# Reading the interface of a minibinder against BP3529

The target is the Fe2OG dioxygenase domain of the PKHD-type hydroxylase BP3529 from Bordetella pertussis.

Target sequence: KIFPPLFNRYEGGEAFGYHVDNALRPVPGTAERVRTDLSATLFFSEPDSYDGGELVVDDTYGPRTVKLPAGHMVLYPGTSLHKVTPVTRGARISAFFWLQS

Starting 94-residue minibinder: GLQELYDEAEQLVRDSGRDLVELASSPETRRRLRRVLRFAEAAVRRQREARGGAPPPGGVIRIRLTDDEQEEIHRIIVDVLADAVRRERRRRAQ

A model of the two together, with the target as the first chain:
């Protein structure tokens, strides 16, 4: 299933604490619910244009910190704990969305 | 179709032996995304003026886009994903 992307901007010390996204999403037009298999973040801001704003994903092998060039994407399990660290300079613009297989 | 693409993306993550996979974009994709970024900045300006310049409450600022902007960004995101998945599959086949 395609889920509409969330298009977000962080600035001025803004952050998002550790959380897990909804693991089950409704299928529009049916009574079915399906598992969200992957989370994805597409980075729009260049990493040198802001401070902080790292995506931290709790991985089997420990936390992974991600801050990619504009246009790059990261995929990780939809059930992973993750956070965005505070953006203390500049602005972090990204799209966040879910993929179901 | 899109379902096949999503299946391929999941397989890439599973085959990596890790929980997280980073995908690179092409220079052409980066240029397309810069145009979308201008939409985002315009949307932020519209939201700020509607609030009279007051800062938003704490937390993540969701950028509100027109329906046309949202549809265009969605198409671009799908194209970027497809290109990135294909590129990564080729890299791993080496």
């Amino acid at each position: 299933k395609i889920f509409p992307p969330l298009f977000n901007r962080y600035e001025g010390g803004e952050a998002f604490g550790y959380h897990v996204d909804n693991a089950l999403r409704p299928v529009p037009g049916t009574a079915e619910r399906v598992r969200t298999d992957l989370s994805a973040t597409l980075f729009f801001s260049e990493p040198d244009s802001y401070d902080g704003g790292e995506l931290v994903v709790d991985d089997t092998y420990g936390p992974r910190t991600v801050k990619l060039p504009a246009g790059h994407m990261v995929l990780y399990p939809g059930t992973s704990l993750h956070k965005v660290t505070p953006v203390t300079r500049g602005a972090r613009i990204s799209a966040f969305f879910w993929l179901q297989s | 179709g899109l379902q096949e693409l999503y299946d391929e993306a999941e397989q890439l993550v599973r085959d990596s032996g890790r929980d997280l996979v980073e995908l690179a974009s092409s220079p052409e994709t980066r240029r397309r995304l810069r145009r979308v970024l201008r939409f985002a900045e315009a949307a932020v300006r519209r939201q700020r003026e509607a609030r009279g310049g007051a800062p938003p409450p704490g937390g993540v600022i969701r950028i509100r886009l027109t329906d046309d902007e949202q549809e265009e960004i969605h198409r671009i995101i799908v194209d970027v994903l497809a290109d990135a998945v294909r590129r990564e599959r080729r890299r791993r086949a080496q």

The site is mostly β-strand. The binder's short strand pairs with the backbone of target M73 and L75, and a binder loop pairs with target F7 and R9. The binder's three helices cover hydrophobic side chains, including target L38, L42, F44, I93 and F97.

All structures and outcomes here come from computation, not experiment. Each design puts one or more swaps into the template, the best design so far. Residues belong to the binder unless marked as the target's.

## Around target R9 and the hydrophobic face

I61E changes a loop residue that makes a backbone hydrogen bond with target R9 and rests against target R9 and E14. Put simply, the binder is predicted to stick more tightly, and this design becomes the template. E61 keeps the backbone bond but loses the packing, while E41 gains a salt bridge to target R9. An acid may suit this arginine's surroundings, though E61 forms no bridge itself.

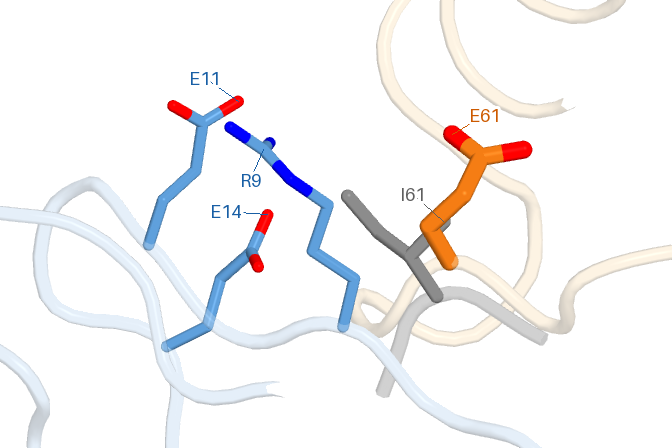
I61E beside target R9, E11 and E14, with the old side chain gray, the new one orange and target residues blue. In every panel, a dashed line is a polar contact in that particular model; a bond that most other predictions lack is treated as absent in the text.

E41G/I77W alters E41, which touches target R9 and I93, and I77, which lies against target P5 and F97. Our model suggests that the pair hinders recognition. G41 loses contact, and W77 meets target L42 and F97. Glycine may loosen helix 2, or tryptophan may crowd helix 3; this design cannot separate the two.

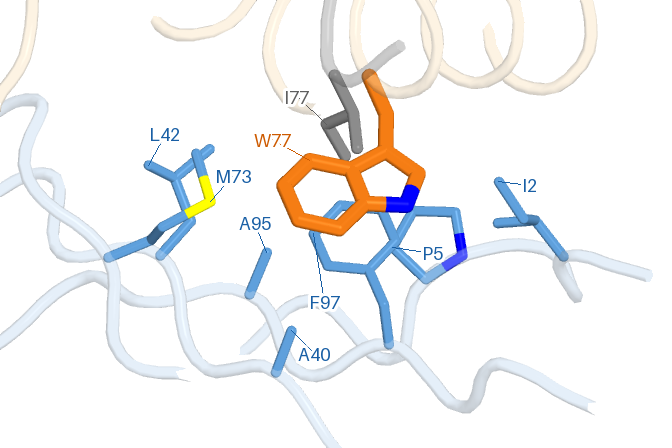
I77W among target P5, L42, M73 and F97.

## The pairing segments and their neighbors

E22R reverses a charge on the binder's strand, where E22 leans on target L68. Compared with the template, it is predicted to preserve affinity, and it is not kept. R22 still reaches target L68, now near the like charge of target R64, so charge seems to matter little here. The E41 salt bridge also disappears, suggesting that it is dispensable.

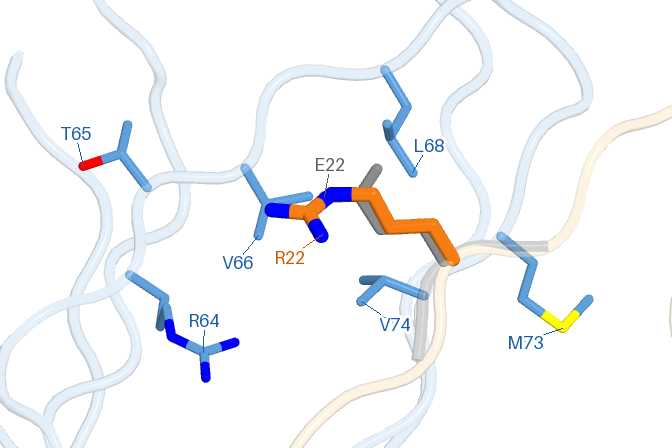
E22R near target R64, V66 and L68.

R62H/L81P changes R62, which touches target L6 and hydrogen-bonds to target N8, and L81, which covers target M73 and L99. The computed change in binding is a large decrease. H62 keeps the hydrogen bond and P81 meets target M73 and F97, but the binder shifts on the site. Proline, lacking a backbone NH, plausibly disrupts helix 3, although it is not tested alone.

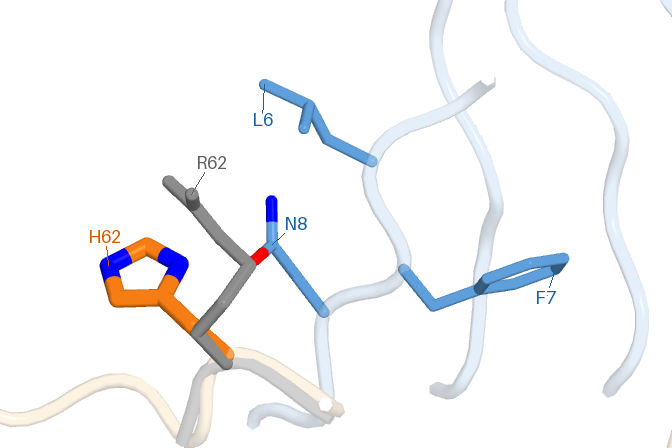
R62H alongside target L6, F7 and N8.

Y6F/L23F/S25F replaces Y6, against target K1, I2 and L99; L23, against target L75; and S25, hydrogen-bonded to the backbone of target G71. Placed in the template, these swaps shift predicted binding sharply for the worse. F6 keeps its neighbors, F23 adds packing with target M73, and F25 reaches target L42 and M73. Extra contact need not mean better fit, and the rings at 23 and 25 may crowd each other.

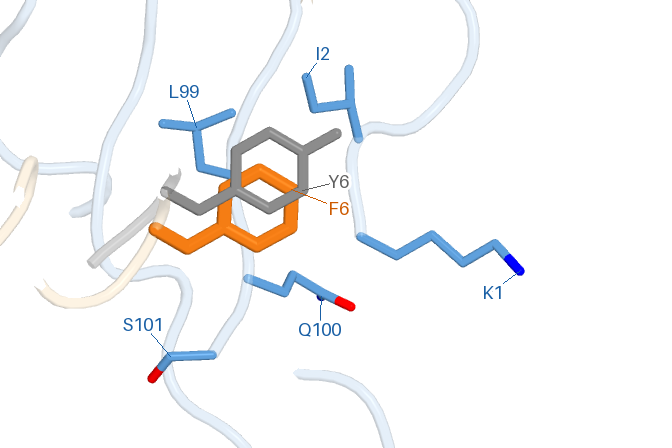
Y6F with target K1, I2, L99 and Q100.

D19L removes a loop aspartate that hydrogen-bonds to the side chain and backbone of target T60, close to the like charge of target D59. This variant has lower predicted affinity than the template. L19 still touches target D59 and P77 but cannot make those bonds, which probably outweigh any repulsion.

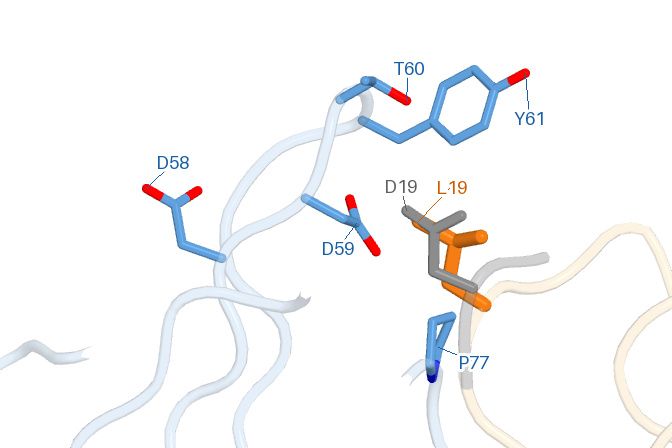
D19L beside target D59, T60 and P77.

L23F/L37V enlarges the leucine on target L75 and shortens the one on target I93. In short, the binder is expected to hold less tightly. F23 again adds packing with target M73, while V37 contacts target F44 instead. Both designs containing F23 lose ground, which casts suspicion on the ring without isolating it.

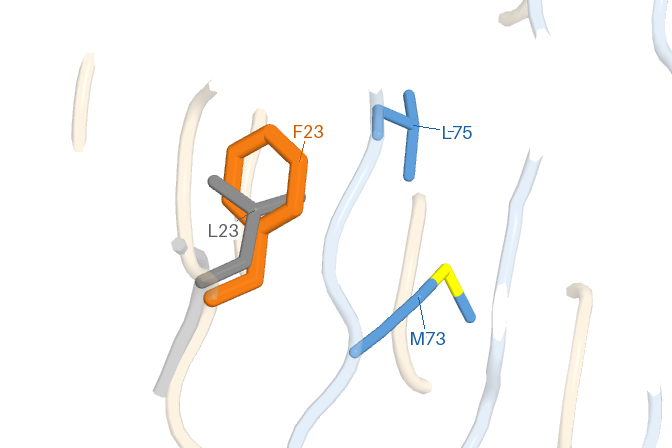
L23F against target M73 and L75.

## Polar contacts around the rim

E41K/E61D changes both acids by target R9: E41 bridges to its side chain, and E61 pairs with its backbone. The model suggests poorer recognition. D61 retains the backbone bond, but K41 finds no lasting partner. Lysine may be repelled by the arginine, though the shorter acid could also contribute.

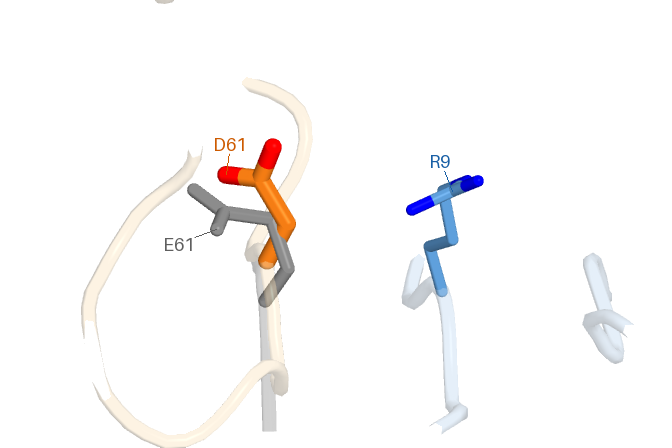
E61D next to target R9.

Q3R/D19F alters Q3, which only grazes the target's chain ends, and D19, the partner of target T60. Relative to the template, the pair is predicted to reduce affinity. R3 makes no stable contact, F19 merely brushes target V74 and L75, and L20 loses target V57, V66 and Y76. As with leucine, losing the aspartate's hydrogen bonds may unsettle this loop.

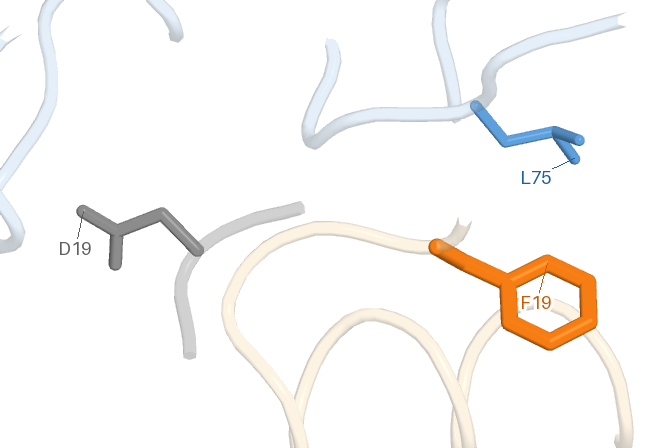
D19F near target L75, with the old binder laid onto the new pose.

R30E/E61K/R62A changes R30, which bridges to target E46 and bonds to the backbone of target A70, along with E61 and R62, the partners of target R9 and N8. The modelled change in binding is a decrease. E30 loses contact, K61 keeps its backbone bond and touches target E14, and A62 scarcely reaches the target. Lost arginine contacts and a positive charge near target R9 are both plausible causes.

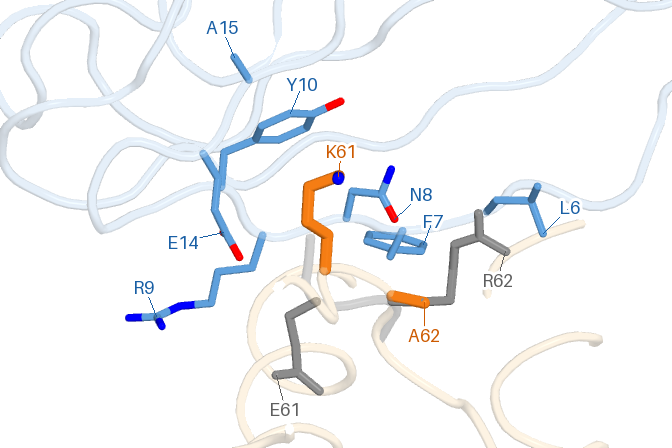
E61K and R62A along target L6, N8, R9 and E14.

R18K/E22V/V80A involves R18, near the like charge of target R64; E22, on target L68; and V80, on target L42 and M73. In the template, these swaps shift predicted binding favorably, and all are carried forward. K18 skims target D59 and P77, V22 keeps target L68, A80 makes only faint contact, and D19 gains a salt bridge to target R64. Reduced repulsion or valine's preference for strands could help, but no single swap can take the credit.

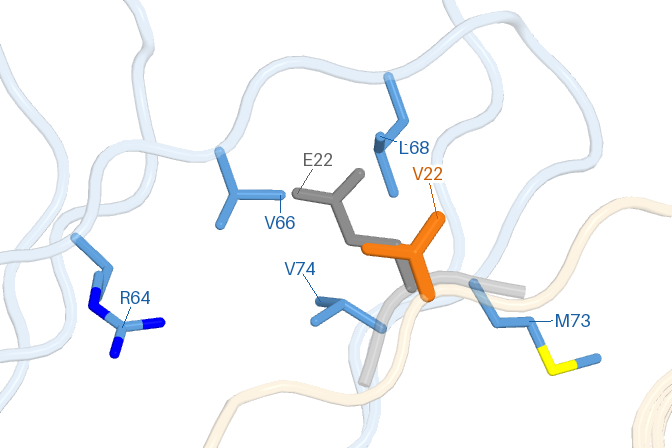
E22V near target R64, L68 and V74.

## The helices and flanking loops

L2E/I73A changes L2, which has no consistent target contact, and I73, which sits on target F7. This variant's predicted affinity is far higher, and it becomes the template. E2 now touches target K1, A73 still meets target F7, and Y6 trades target K1 and I2 for target L38, Q100 and S101. Glutamate may suit the start of helix 1, and alanine may let helix 3 settle, but the contacts do not explain so large a gain.

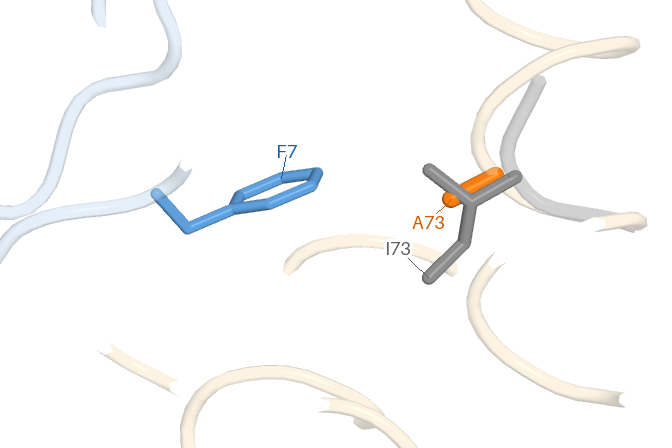
I73A against target F7.

V13F/V60F enlarges V13, on target L38, L75 and P77, and V60, on target N8 and Y10. Simply put, the binder is predicted to stick about as before, so the template stays. F13 exchanges target L75 for target Y76, and F60 adds target F16. Both sites seem to have room for a ring, with no net benefit from the pair.

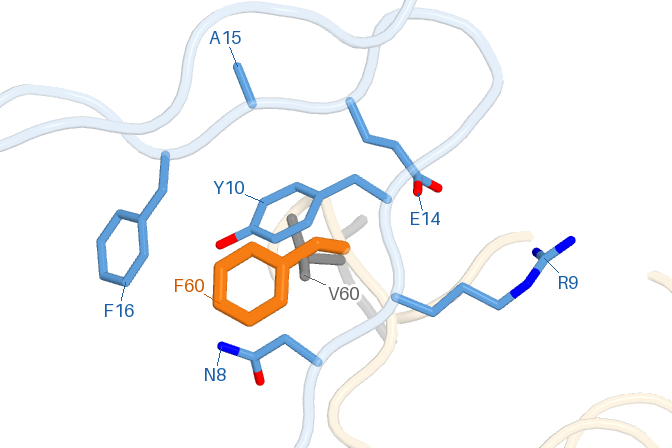
V60F among target N8, Y10 and F16.

E2A/Q70M removes the glutamate on target K1 and a glutamine that hydrogen-bonds to the backbone of target P5. Our model suggests that recognition is essentially unaffected, and neither swap is kept. A2 hardly reaches target K1, while M70 lies against target P5 and F7. Hydrophobic packing may compensate for the lost bond.

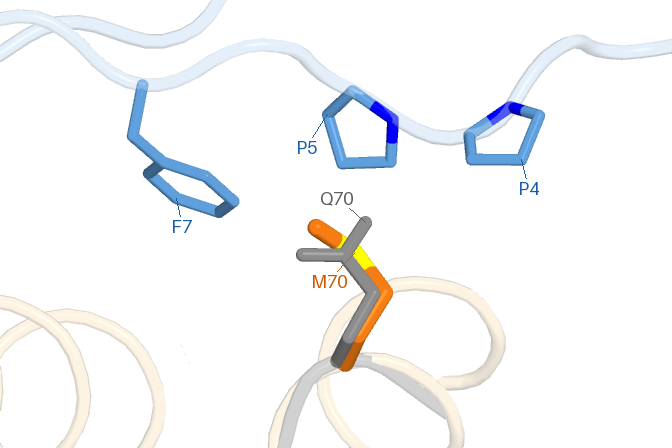
Q70M beside target P4, P5 and F7.

E2A/L20V/L37Y again trims the partner of target K1, and changes L20, on target V57, R64 and V74, and L37, on target F44 and I93. Affinity is predicted to match that of the template, which stays. A2 loses contact, V20 gives up target V74, and Y37 keeps both neighbors. Alanine at position 2 has now been tolerated twice, hinting that I73A mattered more than L2E, though other swaps cloud both comparisons.

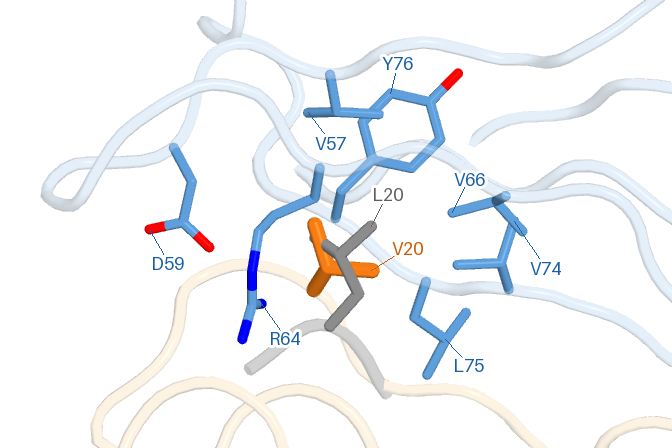
L20V among target V57, R64 and V74.

R62Y replaces the arginine that hydrogen-bonds to target N8. The computed change in binding is negligible, and R62 is retained. Y62 loses that bond and rests on target L6, apparently an even trade.

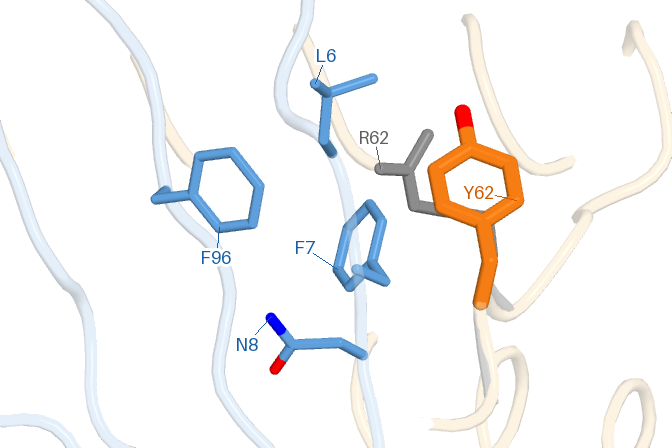
R62Y alongside target L6, F7 and N8.

I77W, on its own, replaces an isoleucine now nestled among target P5, F7, L42 and F97. Placed in the template, it shifts predicted binding strongly for the worse. W77 touches only target P4 and P5, and Q70 loses its bond to the target backbone. The indole is probably too bulky to seat well, consistent with the loss for E41G/I77W, where it took a different position.

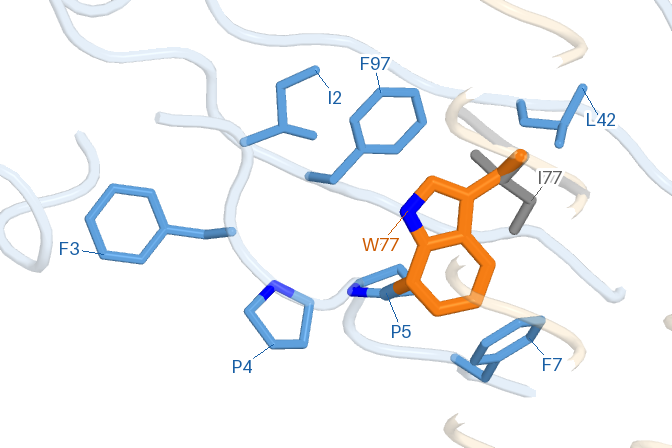
I77W with target P4, P5, F7, L42 and F97.

## The whole interface

The best design carries L2E/R18K/E22V/I61E/I73A/V80A. It is predicted to bind far better than the start, with a confidently modelled interface.

Its sequence: GEQELYDEAEQLVRDSGKDLVVLASSPETRRRLRRVLRFAEAAVRRQREARGGAPPPGGVERIRLTDDEQEEAHRIIVDALADAVRRERRRRAQ

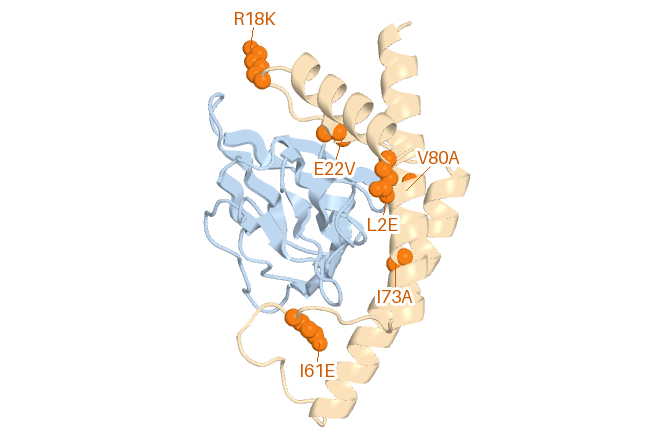
The final complex, with the target pale blue, the binder pale orange and side chains that differ from the start as orange spheres.

The predictions favor a binder that pairs backbones on both sides of the site: V21 and L23 with target L75 and M73, and E61 and I63 with target R9 and F7. Between them, L33, V36, L37, I77 and L81 cover the hydrophobic face, while Y6 and V13 meet around target L38. Medium aliphatic side chains are favored at 23, 77 and 81, with the clearest evidence at 77. Alanine at 73 and 80, lysine at 18 and valine at 22 are favored as parts of combinations.

At the rim, the predictions favor aspartate at 19 and glutamate at 61, each supported by a single swap, and less directly E41 and R30. Positions 2, 13, 20, 60, 62 and 70 appear to tolerate some change. The clearest things to avoid are tryptophan at 77 and a hydrophobic replacement for D19. Combined swaps also argue against rings at 23 and 25, proline or glycine within the contacting helices, and lysine beside target R9.